Antibody variants against a bacterial response regulator

The target was a bacterial response regulator, or possibly one domain of it. Its site combined an acidic cluster, a largely hydrophobic loop carrying a lysine, and neighbouring helices with both nonpolar and charged side chains.

Target sequence: MKKILIIEDEETISSMYKAGLEDEGHQIIVAKDGEEGFIKAKEGKPDLILLDIILPKIDGFGVLKKLKEDATTKGIMVVMLTNLGQEDDKGKAKKIGAIDYWVKADYTPSEVSKKIGKLLS

The binder was an antibody Fv with a heavy and a light chain.

Starting design: VH: EVQLVESGAEVKKPGSSVKVSCKASGYTFNDYAIHWVRQAPGQGLEWMGGILPFVDKTYYAQKFQGRVTITADESTSTAYMELSSLRSEDTAVYYCARATDGIWSVMAVWGQGTTVTVSS VL: QSALTQPASVSGSLGQSVTISCTGTSSDGGRLYGFSWYQQHPGKAPNLMIYETTRASGVSNRFSGSKSGNTASLTISGLQAEDEADYYCSSFVKRRLIVFGGGTKLTVL

A model of the two together, with the target as the first chain:
């Protein structure tokens, strides 16, 4: 069992990924904006973060930067999971310290759950 | 003191492009988003887009997607907004604005505005 | 139709209080996040007054912000002549990113 933080402001989307990951036996924390996401990462100390780019308050790149600059969170694996498929965004995310970048349209929620299982094993 | 100073007024013909600059001072340029907001005569405020200079990430309002390009030059602490295929409806004052600390979507410091007039 | 609806105008007498509303009407079904309020005098750039319930630096405590559901409110107490201006609300909306309301003209009588 691993602890996963989903930072996603659309409840329908976060609920979809949460359900699939709970079926795989993981504990799921959800944050609805970038500010809450950073706080929950520090307090919850998850094993992996799923991070959307378009977020209120602190956007996904800002959250990623804050996570990788903070000594207590910089070791947490972060995967960007977003609707944005811009070519430069993947390279920028990896440069800041994301381990991967997944476009939601490319994978079903079940496929995302399997990919996360492989990262956590 | 944080300041945003925009380039001077422009008169343009339909079909041309305009590039407005926004020189920032008094803070660490890369730490804050810069937004562009326009206001046509007698009209309200309209967000066009914004940039996070730290990662060179831009966001655009759907209405302007494909016509607007927002860039930043860290070495000169200057943001740019270029609007192409100008029409008379693009006549407006164009503001740059810096985000507040920690919240990218709230605009704390504003430039003086750049008047762009599109006339045939 | 704008995702944020404000009254076109409000008025109040010197020394009184007024409230300007801003209501989310997004057809996207999305929640509105982080309301902010801007004051604009004629010929001037907008000026941030309130974000959420926090006053921007240097803003008088006569200005306060609140929200209930999809409606944000800006309340100005002890109206002064210089409060006469246009007021805009703004919010983050997931599918539209940043949206401004149509603006409210405040007249001080």
């Amino acid at each position: 069992m691993k602890k996963i933080l989903i930072i996603e402001d659309e409840e329908t989307i976060s609920s979809m990924y949460k359900a699939g990951l709970e079926d795989e036996g993981h504990q799921i924390i959800v944050a609805k904006d970038g500010e809450e996401g950073f706080i929950k990462a520090k307090e919850g100390k998850p094993d992996l973060i799923l991070l959307d780019i378009i977020l209120p308050k602190i956007d996904g790149f800002g959250v990623l930067k804050k996570l990788k600059e903070d000594a207590t969170t910089k070791g947490i694996m972060v995967v960007m999971l977003t609707n944005l498929g811009q070519e430069d965004d993947k390279g920028k995310a990896k440069k800041i310290g994301a381990i991967d970048y997944w476009v939601k349209a490319d994978y079903t929620p079940s496929e995302v759950s399997k990919k996360i299982g492989k990262l956590l094993s | 003191e944080v300041q945003l100073v925009e380039s001077g007024a422009e008169v343009k013909k339909p079909g041309s492009s305009v590039k407005v600059s926004c020189k920032a001072s008094g803070y660490t340029f890369n730490d804050y988003a810069i937004h562009w907001v326009r206001q046509a005569p007698g009209q309200g405020l309209e967000w066009m887009g914004g940039i996070l200079p730290f990662v060179d990430k831009t966001y655009y309002a759907q209405k302007f997607q494909g016509r607007v390009t927002i860039t930043a030059d860290e070495s000169t602490s200057t943001a740019y907004m270029e609007l192409s295929s100008l029409r008379s409806e693009d006549t407006a004052v164009y503001y740059c604005a810096r985000a507040t600390d920690g919240i990218w979507s709230v605009m704390a410091v504003w430039g003086q505005g750049t008047t762009v007039t599109v006339s045939s | 139709q704008s995702a944020l609806t404000q009254p076109a105008s409000v008025s109040g007498s010197l020394g009184q209080s007024v409230t300007i509303s801003c209501t989310g009407t997004s057809s996207d079904g999305g929640r509105l996040y982080g309301f902010s309020w801007y004051q604009q005098h004629p010929g001037k750039a907008p000026n941030l007054m309130i974000y959420e319930t926090t006053r921007a630096s240097g803003v008088s405590n006569r200005f306060s912000g609140s929200k209930s559901g999809n409606t944000a409110s800006l309340t100005i107490s002890g109206l002064q002549a210089e409060d006469e201006a246009d007021y805009y609300c703004s919010s983050f909306v997931k599918r539209r990113l940043i949206v401004f309301g149509g603006g409210t003209k405040l007249t001080v009588l």

All structures were modelled, and the binding outcomes were predicted from them, not measured. Residues were numbered sequentially along each chain, not by an antibody scheme. Each mutant was made from the best design so far, called the baseline, and compared with it.

The first mutant had arginine in place of heavy Leu52, a CDR-H2 residue that only grazed target Asp59. The change was predicted to hurt binding badly, and leucine stayed. The mutant could not be placed reliably on the target. Arginine might have paired with the aspartate, but perhaps there was no room for a long, charged side chain.

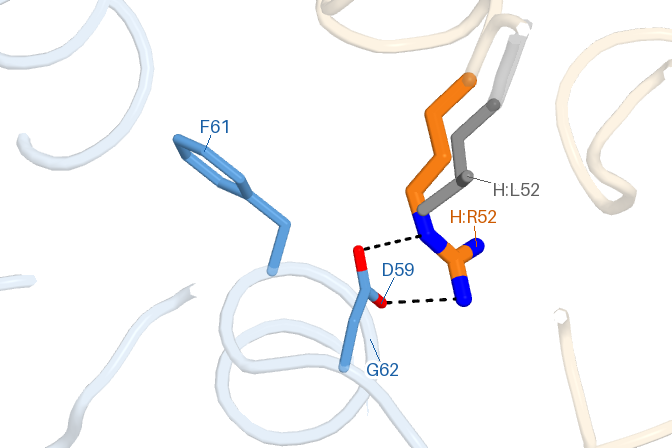
Arginine in place of heavy Leu52 near target Asp59, Phe61 and Gly62, with the old side chain gray, the new one orange and target residues blue. In every panel, a dashed line is a polar contact in that particular model; only those that persist from model to model count as bonds in the text.

Next came serine in place of heavy Asp56, which sat in CDR-H2 and hydrogen bonded through its backbone to target Lys92. In the model, serine appeared to improve binding greatly, and this mutant became the baseline. The backbone bond persisted, and elsewhere light Arg95 gained a salt bridge with target Glu10. The unchanged local contact did not explain the gain.

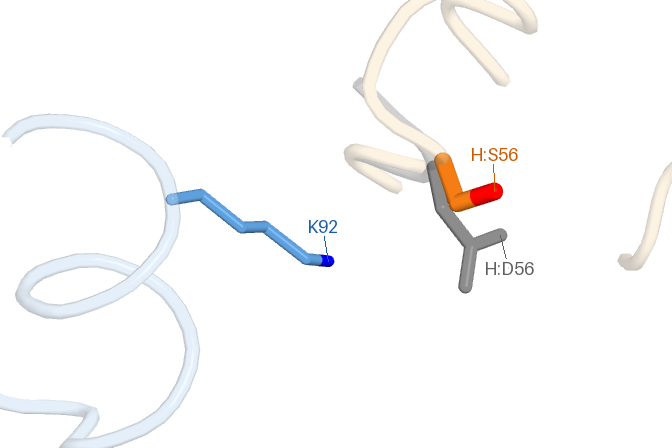
Serine in place of heavy Asp56, with target Lys92.

The third mutant combined tyrosine in place of heavy Lys57 with valine in place of both light Phe92 and light Lys94. Heavy Lys57, in CDR-H2, lay against target Phe61 and formed a salt bridge with Asp89. In CDR-L3, light Phe92 covered target Ile54, Leu55 and Pro56, while light Lys94 paired with target Glu8, Asp9 and Asp52. The model said these changes weakened the interface severely, and none was kept. No dependable pose emerged. Losing both charge pairing and aromatic packing was a plausible cause, but the cost could not be assigned to any one change.

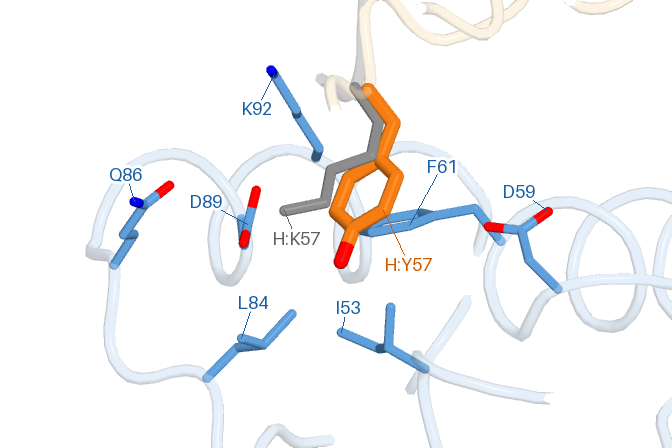
Tyrosine in place of heavy Lys57, laid onto the earlier design's pose, with target residues including Phe61, Gln86 and Asp89.

Tyrosine in place of heavy Phe54 added a hydroxyl to a CDR-H2 ring that rested on target Phe61 and Lys65. By the prediction, this variant probably bound far worse, so phenylalanine remained. Its position on the target was uncertain. The hydroxyl may have crowded the helix or been buried without a hydrogen-bonding partner.

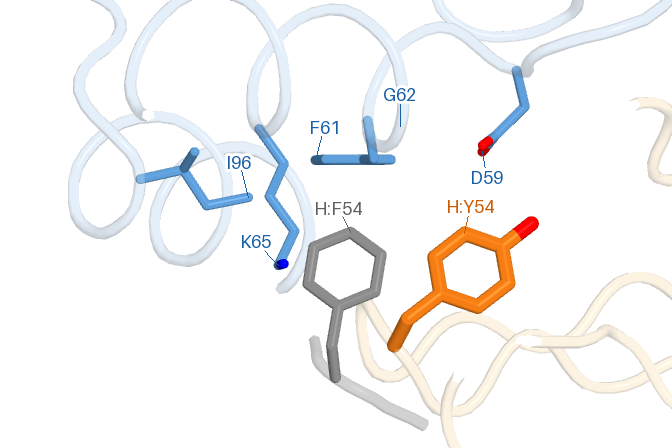
Tyrosine in place of heavy Phe54, with target Phe61, Gly62, Lys65 and Ile96.

The binder was then altered by isoleucine in place of heavy Leu52, which in this baseline brushed target Asp59 and Phe61. Its predicted grip was thereby loosened greatly, and the baseline stood. The model gave no trustworthy complex. Since both arginine and a mere shift in branching fared poorly, leucine's shape may have mattered for supporting CDR-H2, despite its faint target contact.

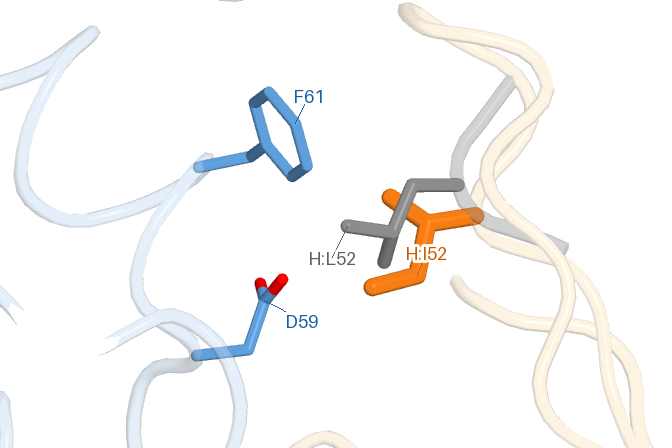
Isoleucine in place of heavy Leu52, with target Asp59 and Phe61.

The sixth mutant had histidine in place of light Lys94. Besides its salt bridges to target Glu8, Asp9 and Asp52, that lysine lay along target Glu10 and Ile54 and hydrogen bonded to the Ile54 backbone. Computed binding strength seemed far lower than for the baseline, and lysine was retained. No reliable contacts could be read. Histidine is shorter and mostly uncharged at neutral pH, so it probably could neither reach nor balance the acidic cluster.

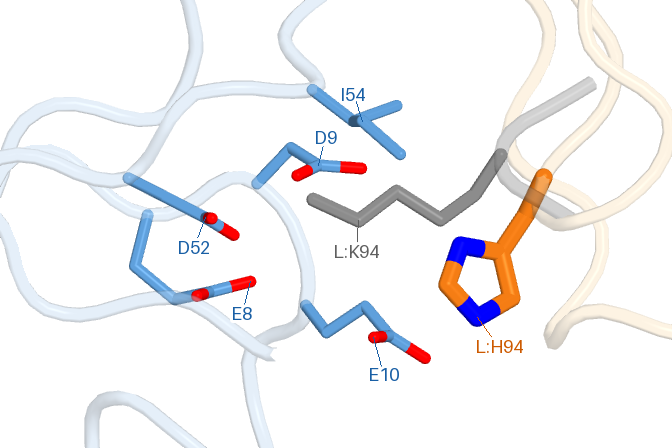
Histidine in place of light Lys94, laid onto the earlier design's pose, with target Glu8, Asp9, Glu10, Asp52 and Ile54.

Leucine in place of light Phe92 put a smaller hydrophobic group where the ring had spanned target Ile54, Leu55 and Pro56. The change hurt predicted binding heavily and was dropped. Leucine reached only target Ile54. Elsewhere heavy Lys57 gained a hydrogen bond to target Gln86, but heavy Phe54 came off target Phe61 and light Arg95 lost its bridge to target Glu10. The broad ring may have helped seat the whole binder.

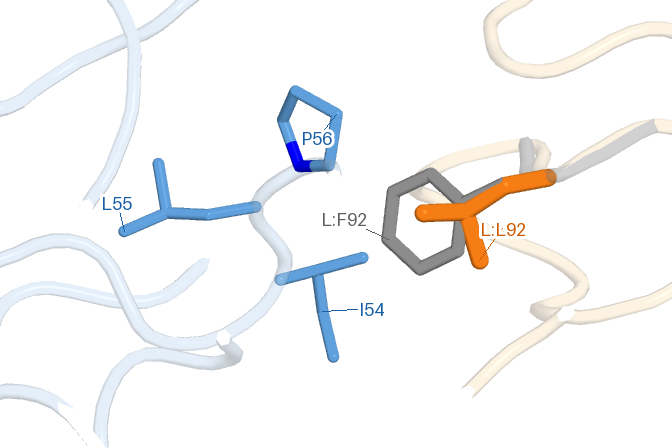
Leucine in place of light Phe92, with the old binder laid onto the new pose beside target Ile54, Leu55 and Pro56.

The eighth mutant carried tyrosine in place of heavy Leu52, isoleucine in place of light Arg31 and histidine in place of light Phe92. The leucine had skimmed target Asp59 and Phe61, the CDR-L1 arginine had just reached target Asp9, and the phenylalanine had covered the hydrophobic loop. Together the changes appeared to impair modelled binding severely, and the baseline held. The pose was unresolved. Other changes at heavy 52 and light 92 had been costly alone, making both suspects, while the effect at light 31 remained unknown.

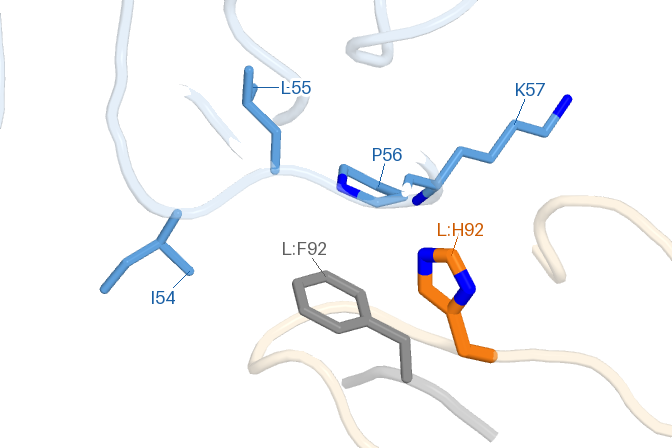
Histidine in place of light Phe92, with target Ile54, Leu55, Pro56 and Lys57.

Serine in place of light Phe92 left a small polar group facing target Ile54, Leu55 and Pro56. The model said serine weakened the interface greatly, so it was not adopted. No convincing placement was found. As with leucine, the likely problem was too little nonpolar surface to cover the loop.

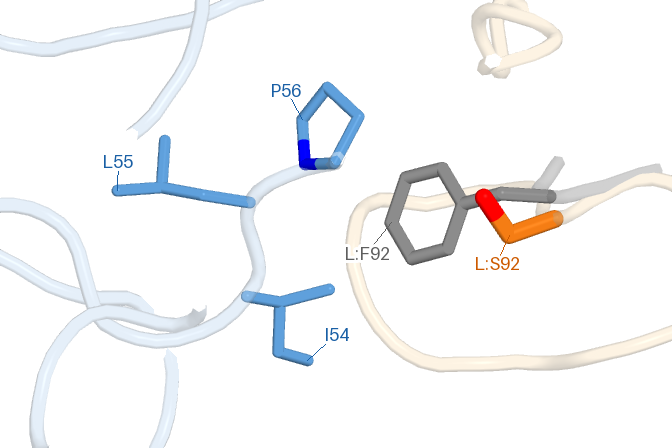
Serine in place of light Phe92, laid onto the earlier design's pose, with target Ile54, Leu55 and Pro56.

The tenth mutant had aspartate in place of light Tyr33, a CDR-L1 residue that leaned on target Asp9 and Pro56 and hydrogen bonded to the Asp9 backbone. This variant probably bound about equally, as computed, and the baseline was unchanged. The aspartate still met target Pro56, but lost the Asp9 contacts and came near the like charge of target Asp33. That this was tolerated suggested a forgiving position.

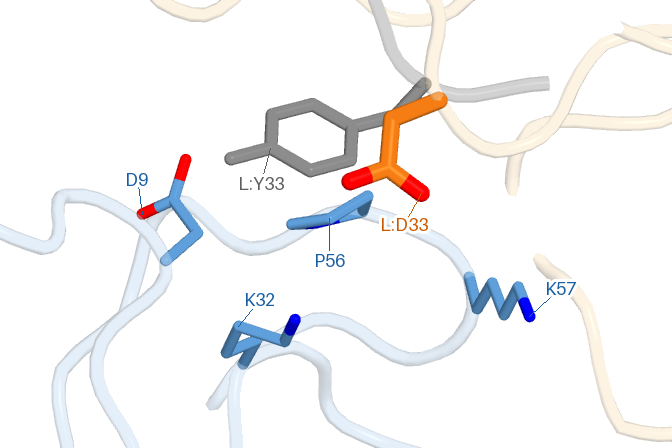
Aspartate in place of light Tyr33, with target Asp9, Lys32, Pro56 and Lys57.

The binder was next altered by phenylalanine in place of light Arg95, the CDR-L3 residue bridged to target Glu10. Its modelled grip was loosened sharply, and arginine stayed. The ring made only glancing contact with target Asn83. It apparently offered nothing to replace a positive charge beside this acidic stretch.

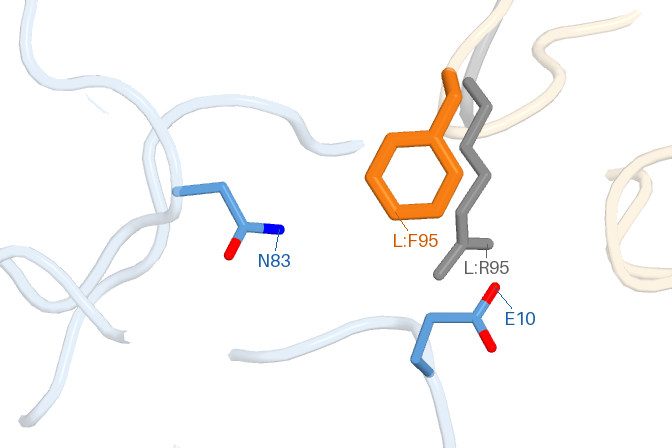
Phenylalanine in place of light Arg95, with target Glu10 and Asn83.

The twelfth mutant had aspartate in place of each of heavy Ser56, heavy Ile103 and light Gly34. The serine had made the backbone bond to target Lys92, the CDR-H3 isoleucine had grazed target Lys57, and the CDR-L1 glycine had no lasting contact. Predicted binding strength seemed far higher than for the baseline, and all three changes were carried forward.

Heavy Asp103 and light Asp34 both formed salt bridges with target Lys57, and light Glu52 joined them. Heavy 56, back to its starting residue, kept its backbone bond. Heavy Phe54 gained contact with target Gly62, while light Tyr33 lost its hold on target Pro56 and the Asp9 backbone. Surrounding the target lysine with carboxylates was the likeliest benefit, especially as aspartate at heavy 56 had earlier fared worse than serine, but neither new acid was added alone.

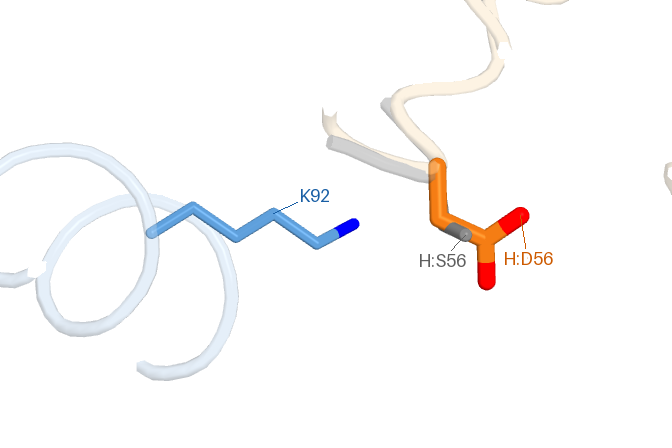
Aspartate in place of heavy Ser56, with target Lys92.

Then came glycine in place of heavy Asp103, proline in place of heavy Val106 and serine in place of light Arg95. The aspartate had paired with target Lys57 and the arginine with target Glu10, while the CDR-H3 valine had no regular partner. The changes were predicted to hurt binding and were set aside. Glycine only skimmed target Lys57 and Asp59, and neither proline nor serine held a contact. Light Glu52 lost its salt bridge and light Lys94 came off target Glu10, although gains elsewhere included a bridge from heavy Asp31 to target Lys65. The lost charge pairs probably mattered, but proline could also have strained the loop.

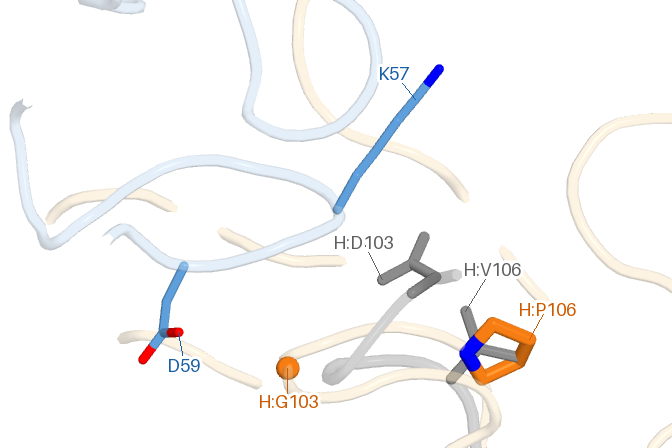
Glycine in place of heavy Asp103 and proline in place of heavy Val106, with the old binder laid onto the new pose near target Lys57 and Asp59.

Glutamate in place of light Arg96 reversed the charge of a CDR-L3 residue with no consistent target contact. It appeared to have essentially no effect on predicted binding, and the baseline was kept. Glutamate found no partner either. Unlike its neighbours at light 94 and 95, this side chain presumably pointed away from the target's acids.

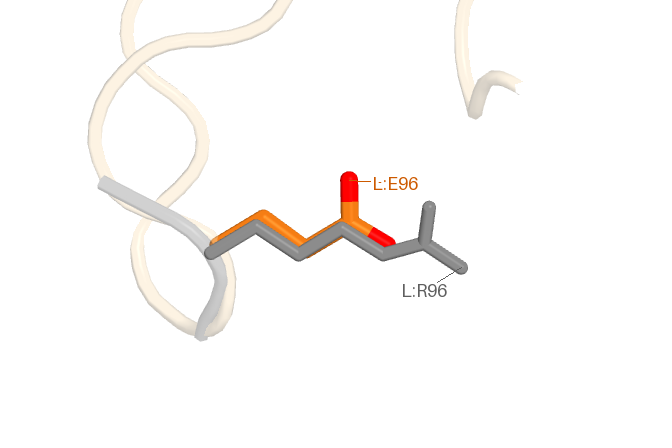
Glutamate in place of light Arg96, with no target residue close enough to draw.

The fifteenth mutant had valine in place of light Phe35, a CDR-L1 residue that did not steadily engage the target. The model said valine strengthened the interface, and this became the baseline. Valine made no lasting contact itself, but light Tyr33 again rested on target Pro56. The smaller side chain may have let CDR-L1 settle more favorably, an indirect effect that the contacts could only suggest.

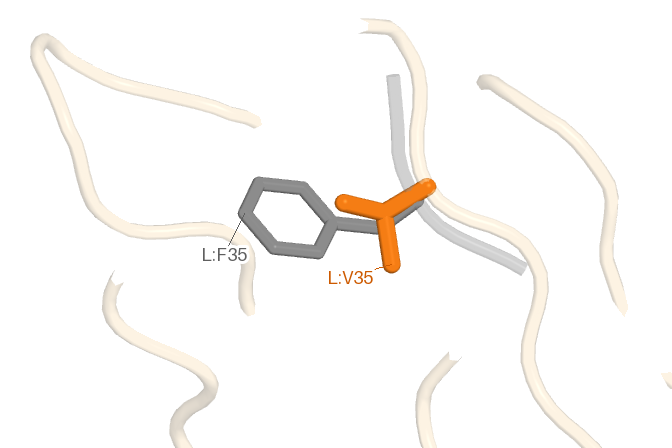
Valine in place of light Phe35, with no target residue close enough to draw.

Tyrosine in place of light Asp34 exchanged a salt-bridge partner of target Lys57 for an aromatic ring. In the prediction this variant probably bound about equally, and aspartate was retained. Tyrosine lay against target Asp33, Pro56 and Lys57 and hydrogen bonded to that aspartate, while heavy Asp103 lost its bridge to target Lys57. The new contacts may have roughly repaid the lost charge pairing.

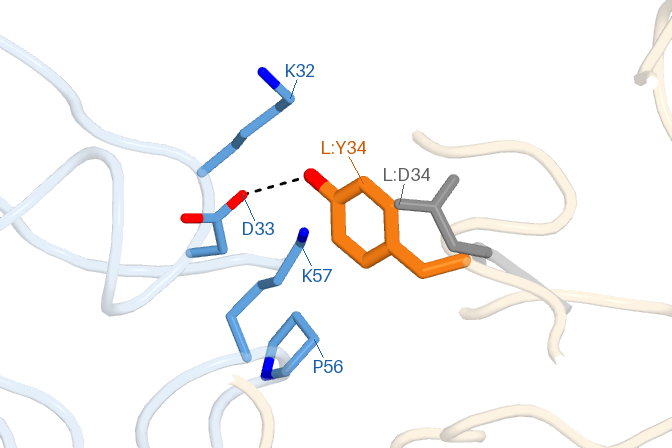
Tyrosine in place of light Asp34, with target Lys32, Asp33, Pro56 and Lys57.

The binder was also altered by glycine in place of light Glu52, the CDR-L2 residue bridged to target Lys57. Its predicted grip was kept about as it was, and so the baseline stood. Glycine had no stable contact. With heavy Asp103 and light Asp34 available to the same lysine, the glutamate was probably dispensable.

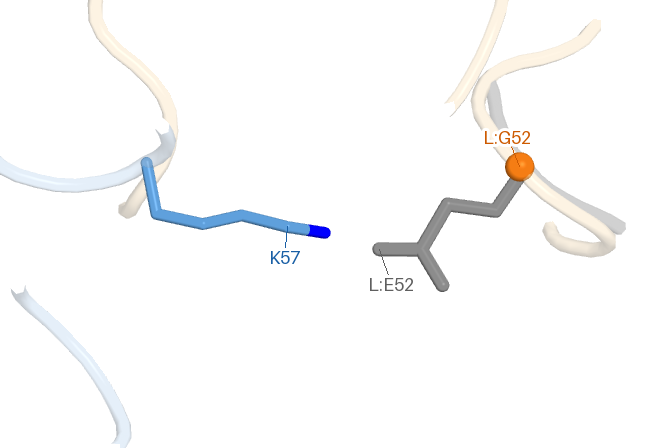
Glycine in place of light Glu52, with target Lys57.

The best design overall was the fifteenth mutant, which had a confidently modelled interface and was predicted to bind far better than the start. It carried aspartate in place of heavy Ile103, aspartate in place of light Gly34 and valine in place of light Phe35.

Final design: VH: EVQLVESGAEVKKPGSSVKVSCKASGYTFNDYAIHWVRQAPGQGLEWMGGILPFVDKTYYAQKFQGRVTITADESTSTAYMELSSLRSEDTAVYYCARATDGDWSVMAVWGQGTTVTVSS VL: QSALTQPASVSGSLGQSVTISCTGTSSDGGRLYDVSWYQQHPGKAPNLMIYETTRASGVSNRFSGSKSGNTASLTISGLQAEDEADYYCSSFVKRRLIVFGGGTKLTVL

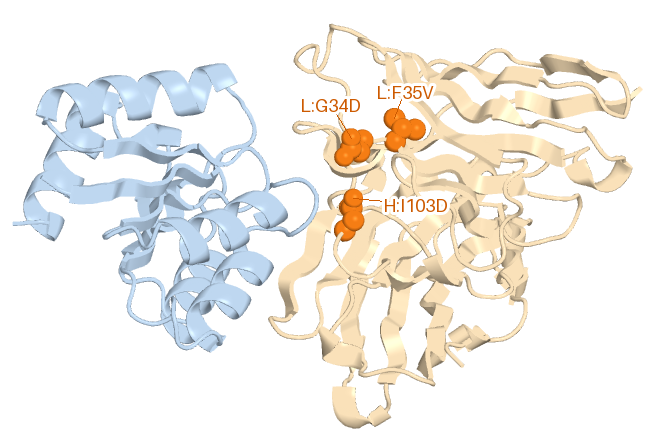
The whole final complex, with the target pale blue, the binder pale orange and side chains that differ from the start as orange spheres.

The predictions favored positive charge against the target's acids, with light Lys94 reaching Glu8, Asp9 and Asp52 and light Arg95 meeting Glu10. They favored phenylalanine at light 92 over target Ile54, Leu55 and Pro56, phenylalanine at heavy 54 against target Phe61, Gly62 and Lys65, and leucine at heavy 52. Around target Lys57 they favored acids at heavy 103 and light 34 as a group, though tyrosine served about as well at light 34 and light Glu52 could be spared. Valine was preferred to phenylalanine at light 35, as was serine to aspartate at heavy 56 in the only direct comparison. Heavy Trp104 on the target loop's backbone and heavy Lys57 on target Asp89 also belonged to the modelled interface, but neither was changed alone. Light 33 and light 96 each tolerated an acid. The predictions argued against removing the positive charge at light 94 or 95, shrinking light 92, or assuming that a near match, such as tyrosine at heavy 54 or isoleucine at heavy 52, would be harmless.